# A nanobody against a SURF1-like protein

The site on this SURF1-like protein from Comamonadaceae poses a mixed chemical problem. Arginines and an aspartate lie among phenylalanines and isoleucines, largely in loops, so a binder has to accommodate charged groups while covering the greasy surface beside them.

Target: MNDYLPPTTNRFKNPRFWLLTAAAVLVFGTTFSLGQWQLRRAAQKVALQTAVQTQEQLPTLENVGLPSGKDMSGVLHRKVTLEGTWVQGQTLFLDNRPMSEKVGFWVVTPLRLVGRDEVLLVQRGWVPRDFTNRIRLPEIASPTGLVSVTGRIAPPPSKLYEFKGVETGPIRQNVDMSALRLESGLPLLDVALLQTQGKAGDGLLREWAAPNLGVERHYGYAFQWFSLAALVLGLYLWFQLINPLRLNRLQRRLKLQRNDPTNV

Starting nanobody: QVQLVESGGGLVQPGGSLRLSCAASGSISGLVEMGWYRQAPGEQRESVASMSSNGYKEYADSVKGRFTISRDNAKNTVALQMNSLKPEDTAVYYCHALFYGRRHFLEYWGQGTQVTVSS

A model of the two together, with the target as the first chain:
Amino acid sequence: MNDYLPPTTNRFKNPRFWLLTAAAVLVFGTTFSLGQWQLRRAAQKVALQTAVQTQEQLPTLENVGLPSGKDMSGVLHRKVTLEGTWVQGQTLFLDNRPMSEKVGFWVVTPLRLVGRDEVLLVQRGWVPRDFTNRIRLPEIASPTGLVSVTGRIAPPPSKLYEFKGVETGPIRQNVDMSALRLESGLPLLDVALLQTQGKAGDGLLREWAAPNLGVERHYGYAFQWFSLAALVLGLYLWFQLINPLRLNRLQRRLKLQRNDPTNV
Amino acid sequence: QVQLVESGGGLVQPGGSLRLSCAASGSISGLVEMGWYRQAPGEQRESVASMSSNGYKEYADSVKGRFTISRDNAKNTVALQMNSLKPEDTAVYYCHALFYGRRHFLEYWGQGTQVTVSS
């Protein structure tokens, strides 16, 4: 009779067991961490919305109410009405920006503030790309002289991914504040003004996106990552618990048959 | 250098459907949008549909609800599905691509494909 049976091995002494366990721990840890990261991103967006709502309860600031130093963090999201003069010839069109289910340009012009040397970058509004002439830049007037701009203090314009930087000219996807200071020679503050009011018929839309826009996508991605983590855990448990139990039962049954006292 | 190759035009009866395709050869670095224009005999060329590099779509009012623009990123191909075609849709359809240039946009055009809608 052939006594060939697979040997019962101590799985804690098998290097393959520890390699598989280490791999499972790494994959589970990575997928779980990515899920947690998605939840933190969602929480950040909700916190931003709350901060904007809190700042909306405060009185509107004017030029004299702004901090005198460069630290503008205390007035972030604050409602303001600021007086200044447009910096002529420095208007930028930040491309690929959505509003009202269309794509177009954020119109951004520096504003020289009354009573200080610094310049504040103003997101004046949004215009669609001209459907009939796709290469046409919109003509946006920047009146000379003193203007009053009402809006909210905001971080600099958000960045979109781009494969190669398009760094200069009036049309670009992104603006980097340090590069723009060097390029323009203007003493730009590290914040922007998101203009919320303007003259009717000035050609600009100002339906800016809610701060928590896209929160549900982060919850969806978190679910995906946690589902992958659960799958890895389930597969590990199957191969480390269920399959060895099946093999051990089979070997024990075969040993009992061989050692049966009724054999002669 | 980018070259645009259209396909899919032809003769179709009113109410029928056609699918136009446009493949871009070369680098798509700096792509702003791809889209479709059309020009009927004796008329000015008009924009029909466009899709931005980040996926936003726009249509002419005359084709909204009947035409659908789509993109196959694996092949750098943009397609125009034209349904419920009418005789007034008869035109040469041109693929158009727009790129960022140093101080202006760069335009590339296909050679055009004829679409004829008649009974």

Numbering is sequential along each chain, without antibody conventions. All structures and changes in binding here are computed, not measured. Each trial makes swaps in the parent sequence, meaning the best nanobody so far.

## CDR2 and CDR3 against the strands and loops

With Y56T, L98D and Y100V, the first trial is predicted to bind far less strongly. In the parent, Tyr56 covers the target's Pro98 and Val103, Leu98 lies against its Arg134 and Ile135, and Tyr100 hydrogen-bonds to its Asp95 and Asn96. The variant has no reliable placement, and no single swap can be blamed.

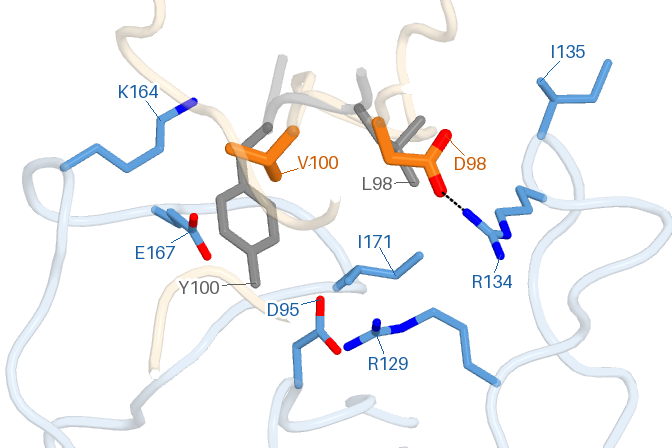
Y100V and L98D near the target's Asp95, Arg134 and Ile135, with old side chains gray, new ones orange and target residues blue. The close-ups each come from a single predicted structure, whose polar contacts are dashed; a bond that most other predictions lack is treated as absent in the text.

For E58M, the computed effect on binding is negative. Glu58 rests on the target's Phe131 and forms a salt bridge with its Arg134. Methionine could supply packing but no charge, which may explain why the pose becomes uncertain.

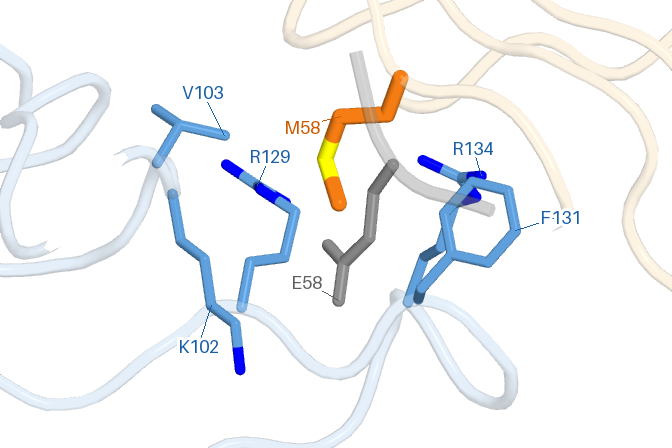
E58M beside the target's Phe131 and Arg134.

According to the model, S52T, Y56F and Y59F together leave binding about unchanged. Thr52 and the neighboring Glu58 now pack against the target's Val103, and Phe56 adds its Glu101 and Lys102 to the old ring contacts. Phe59, like the tyrosine, only grazes target Phe131. Both tyrosine hydroxyls seem dispensable here, and the parent stays.

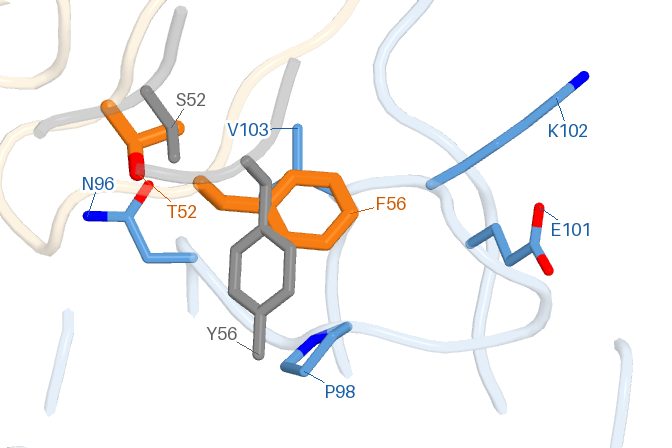
Y56F and S52T near the target's Pro98, Glu101, Lys102 and Val103.

The combination of N54H, E58V and Y59D greatly destabilizes the predicted complex, leaving no trustworthy pose. It removes both the Glu58 charge and the Asn54 side chain, which hydrogen-bonds to the backbone of target Asn96. It also puts an acid at the peripheral position 59.

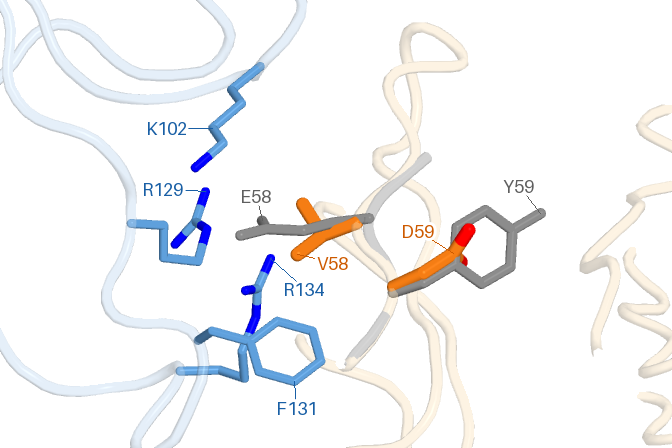
E58V and Y59D laid onto the parent's pose, near the target's Phe131 and Arg134.

Carrying E58S, the modelled complex appears less stable than the parent's, and its geometry is unresolved. Neither a small polar residue nor a long nonpolar one replaces this glutamate, suggesting that its charge near target Arg134 matters.

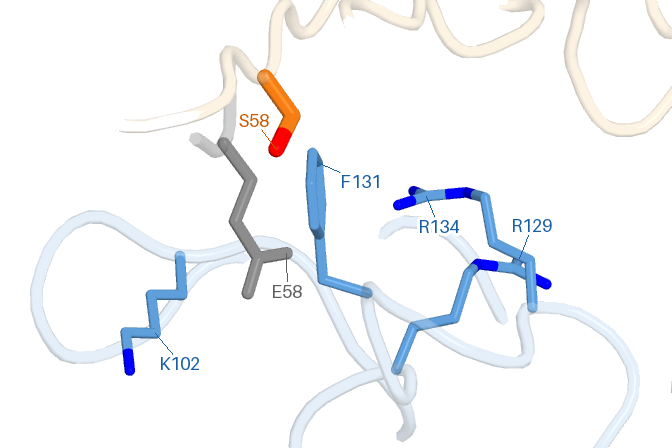
E58S beside the target's Phe131 and Arg134.

## The CDR1 edge and the neighboring loops

With S29M, the nanobody is expected to bind about as strongly as before. Ser29 only brushes the target's Lys164, whereas methionine lies against Lys164 and Gly165. The added contact brings no clear benefit, and the swap is not kept.

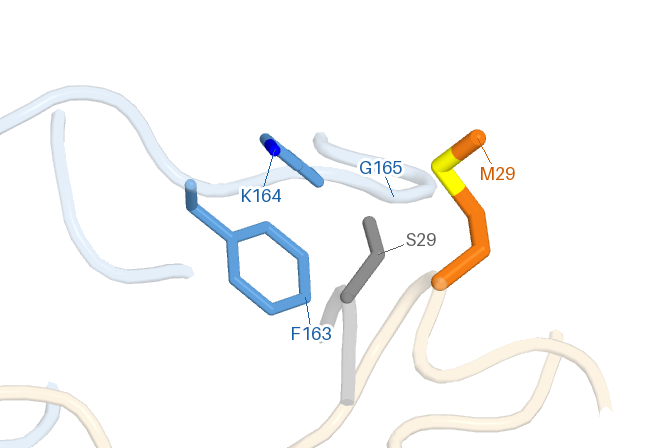
S29M near the target's Phe163, Lys164 and Gly165.

For S29T, S52T and Y56H, the computed effect is strongly negative, with no dependable pose. Both serines make only marginal contact, and Thr52 was tolerated earlier. Suspicion falls on histidine, a more polar cover than tyrosine for target Pro98 and Val103, though this trial cannot isolate it.

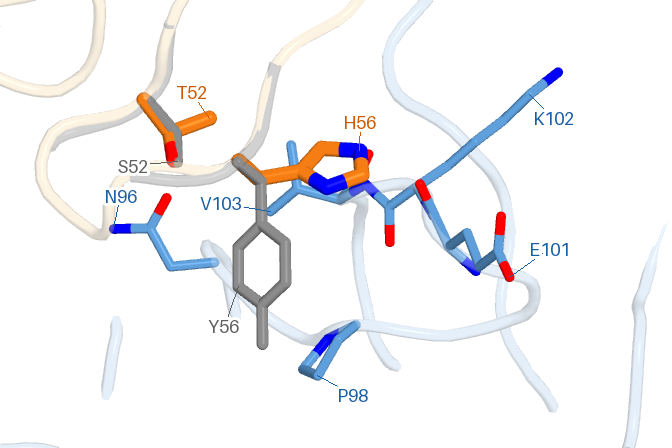
Y56H and S52T laid onto the parent's pose, near the target's Pro98 and Val103.

According to the model, L98Q alone sharply decreases binding, and the nanobody cannot be placed with confidence. Leucine fits against the target's Arg134 and Ile135. An amide probably makes a poor partner for the isoleucine and the arginine's aliphatic stem.

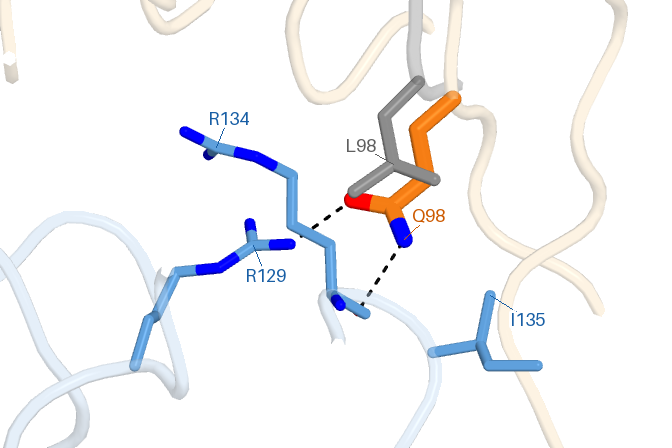
L98Q beside the target's Arg129, Arg134 and Ile135.

Y59V leaves the predicted complex essentially unchanged. Valine, like tyrosine, hardly reaches target Phe131, so the ring seems to contribute little. The parent is retained.

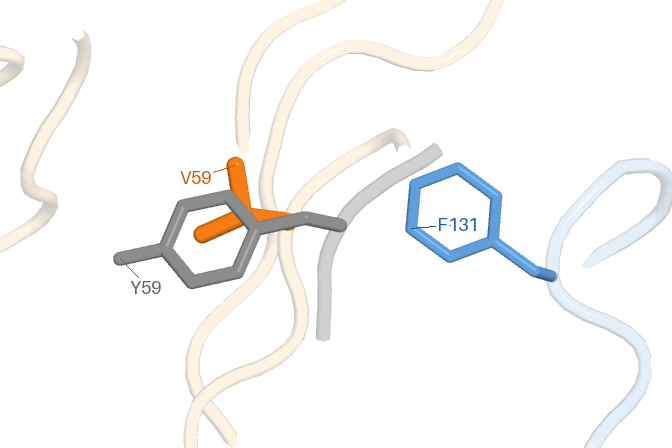
Y59V near the target's Phe131.

Carrying S29G, V32F and E58I, the modelled complex appears much less stable and has no settled arrangement. The Glu58 charge is gone again, and glycine may loosen CDR1. Phenylalanine also adds bulk where Val32 skims the target's polar Asp95, Asn96 and Arg129. These effects cannot be separated.

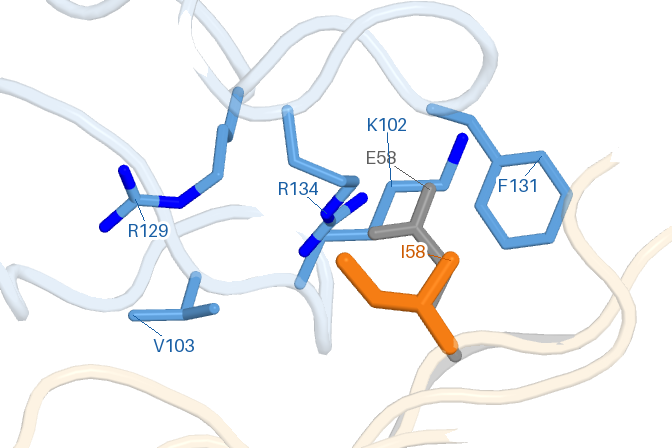
E58I laid onto the parent's pose, near the target's Phe131 and Arg134.

## Around the target's Arg129 and Arg134

With E33D, the nanobody is predicted to bind more strongly, and this becomes the parent sequence. Glu33 pairs with both target arginines, while the shorter aspartate keeps only Arg134. The binder's Tyr37 gains a hydrogen bond to that arginine's backbone and Ser50 packs against it, but Glu58 loses its salt bridge. A closer fit around Arg134 may outweigh the lost ion pairs, so the Glu58 bridge is apparently not essential in every setting.

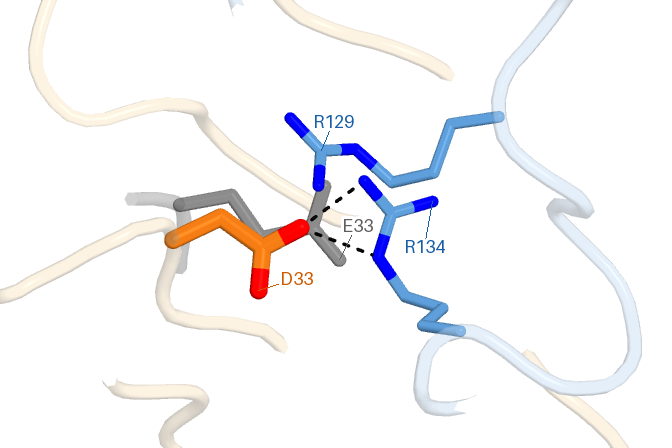
E33D beside the target's Arg129 and Arg134.

For L98Y, the computed effect against this new parent is negative. Tyrosine keeps the packing on target Arg134 and Ile135 and adds a hydrogen bond to Arg129, while the binder's Ser29 settles against target Lys164. However, Tyr37 loses its backbone hydrogen bond, perhaps because the bulkier ring disturbs the local fit.

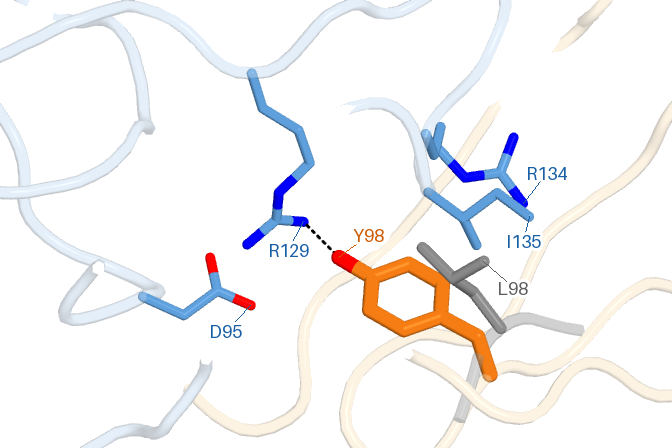
L98Y among the target's Asp95, Arg129, Arg134 and Ile135.

According to the model, V32S, D33E and H104S together increase binding, and all are carried forward. Ser32 hydrogen-bonds to target Asp95 and Arg129, which valine merely approached, and the restored Glu33 again bridges both arginines. Ser104, like histidine, scarcely meets target Ile171. Elsewhere, the binder's Ile28 and Leu31 gain packing on target Phe163 and Ser53 bonds to target Gln173, while Ser50 loses its packing on Arg134. A hydroxyl between opposite charges makes Ser32 a plausible contributor, but it is never tested alone.

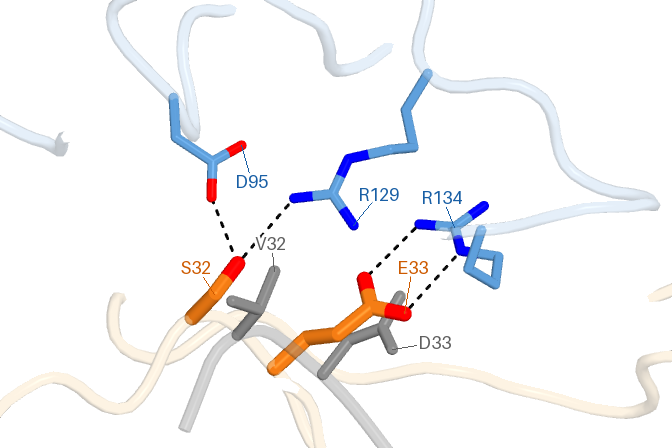
V32S and D33E beside the target's Asp95, Arg129 and Arg134.

## The hydrophobic contacts of the CDRs

Together, S29D, L31T and F105D severely destabilize the predicted complex. In the parent, Ser29 bonds to the backbone of target Lys164 and Leu31 covers target Phe163. The binder's Phe105 sits against the target's own Phe105, Arg129, Ile135 and Ile171. None of the replacements holds a lasting contact, and the binder's Ile28, Ser53 and Tyr100 lose interactions too. Putting polar groups on greasy patches is a likely cause.

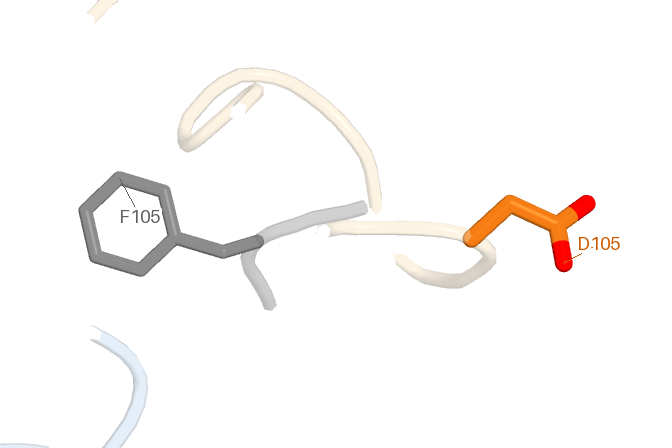
F105D with the parent laid onto the variant's pose, and no target residue close enough to draw.

Carrying Y56Q, H96L and L98M, the modelled complex appears far less stable than the parent's, with no credible pose. His96 makes only glancing contact with target Arg134, but the other swaps remove the ring over target Pro98 and Val103 and the branched side chain against target Ile135. Their separate costs are unknown.

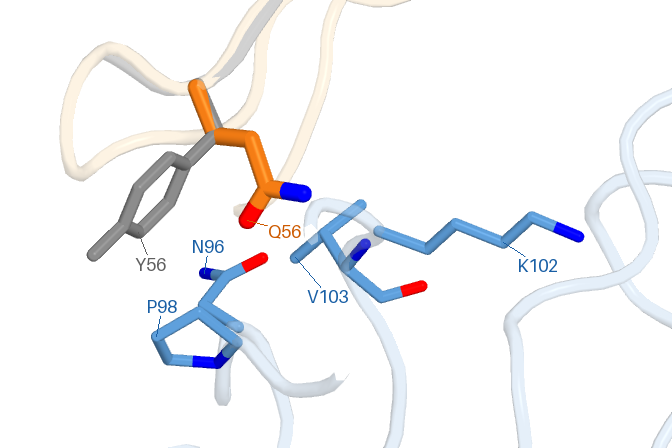
Y56Q laid onto the parent's pose, near the target's Pro98 and Val103.

## What the site asks of a binder

The best design differs from the start only by V32S and H104S, since position 33 returns to glutamate. Its predicted binding is much stronger, although the modelled interface is only moderately certain.

Final nanobody: QVQLVESGGGLVQPGGSLRLSCAASGSISGLSEMGWYRQAPGEQRESVASMSSNGYKEYADSVKGRFTISRDNAKNTVALQMNSLKPEDTAVYYCHALFYGRRSFLEYWGQGTQVTVSS

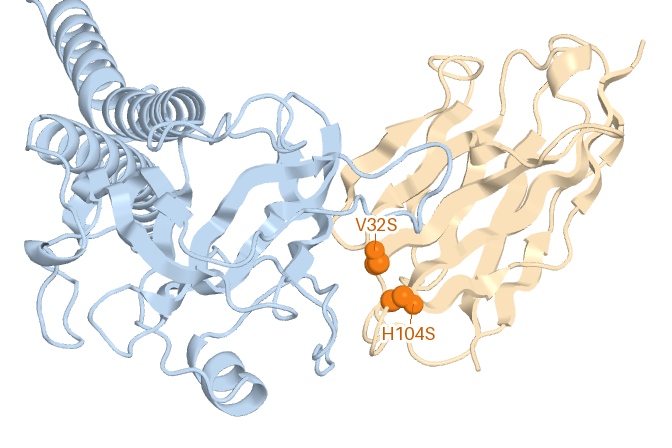
The final complex, with target pale blue, binder pale orange and side chains that differ from the start as orange spheres.

The predictions favor acids facing the target's arginines: glutamate or aspartate at binder position 33, and glutamate at 58, which again pairs with Arg134 in the final model. Serine at 32 appears to suit target Asp95 and Arg129. Leucine is preferred at 98, where both glutamine and tyrosine fare worse.

On the weaker evidence of combined swaps, they also favor tyrosine or phenylalanine at binder position 56, tyrosine at 100, and hydrophobic cover from Leu31 and Phe105. Positions 29 and 59 tolerate some change without gain. The changes to avoid are neutralizing Glu58 and making the hydrophobic contacts polar, and added contacts alone do not ensure better predicted binding.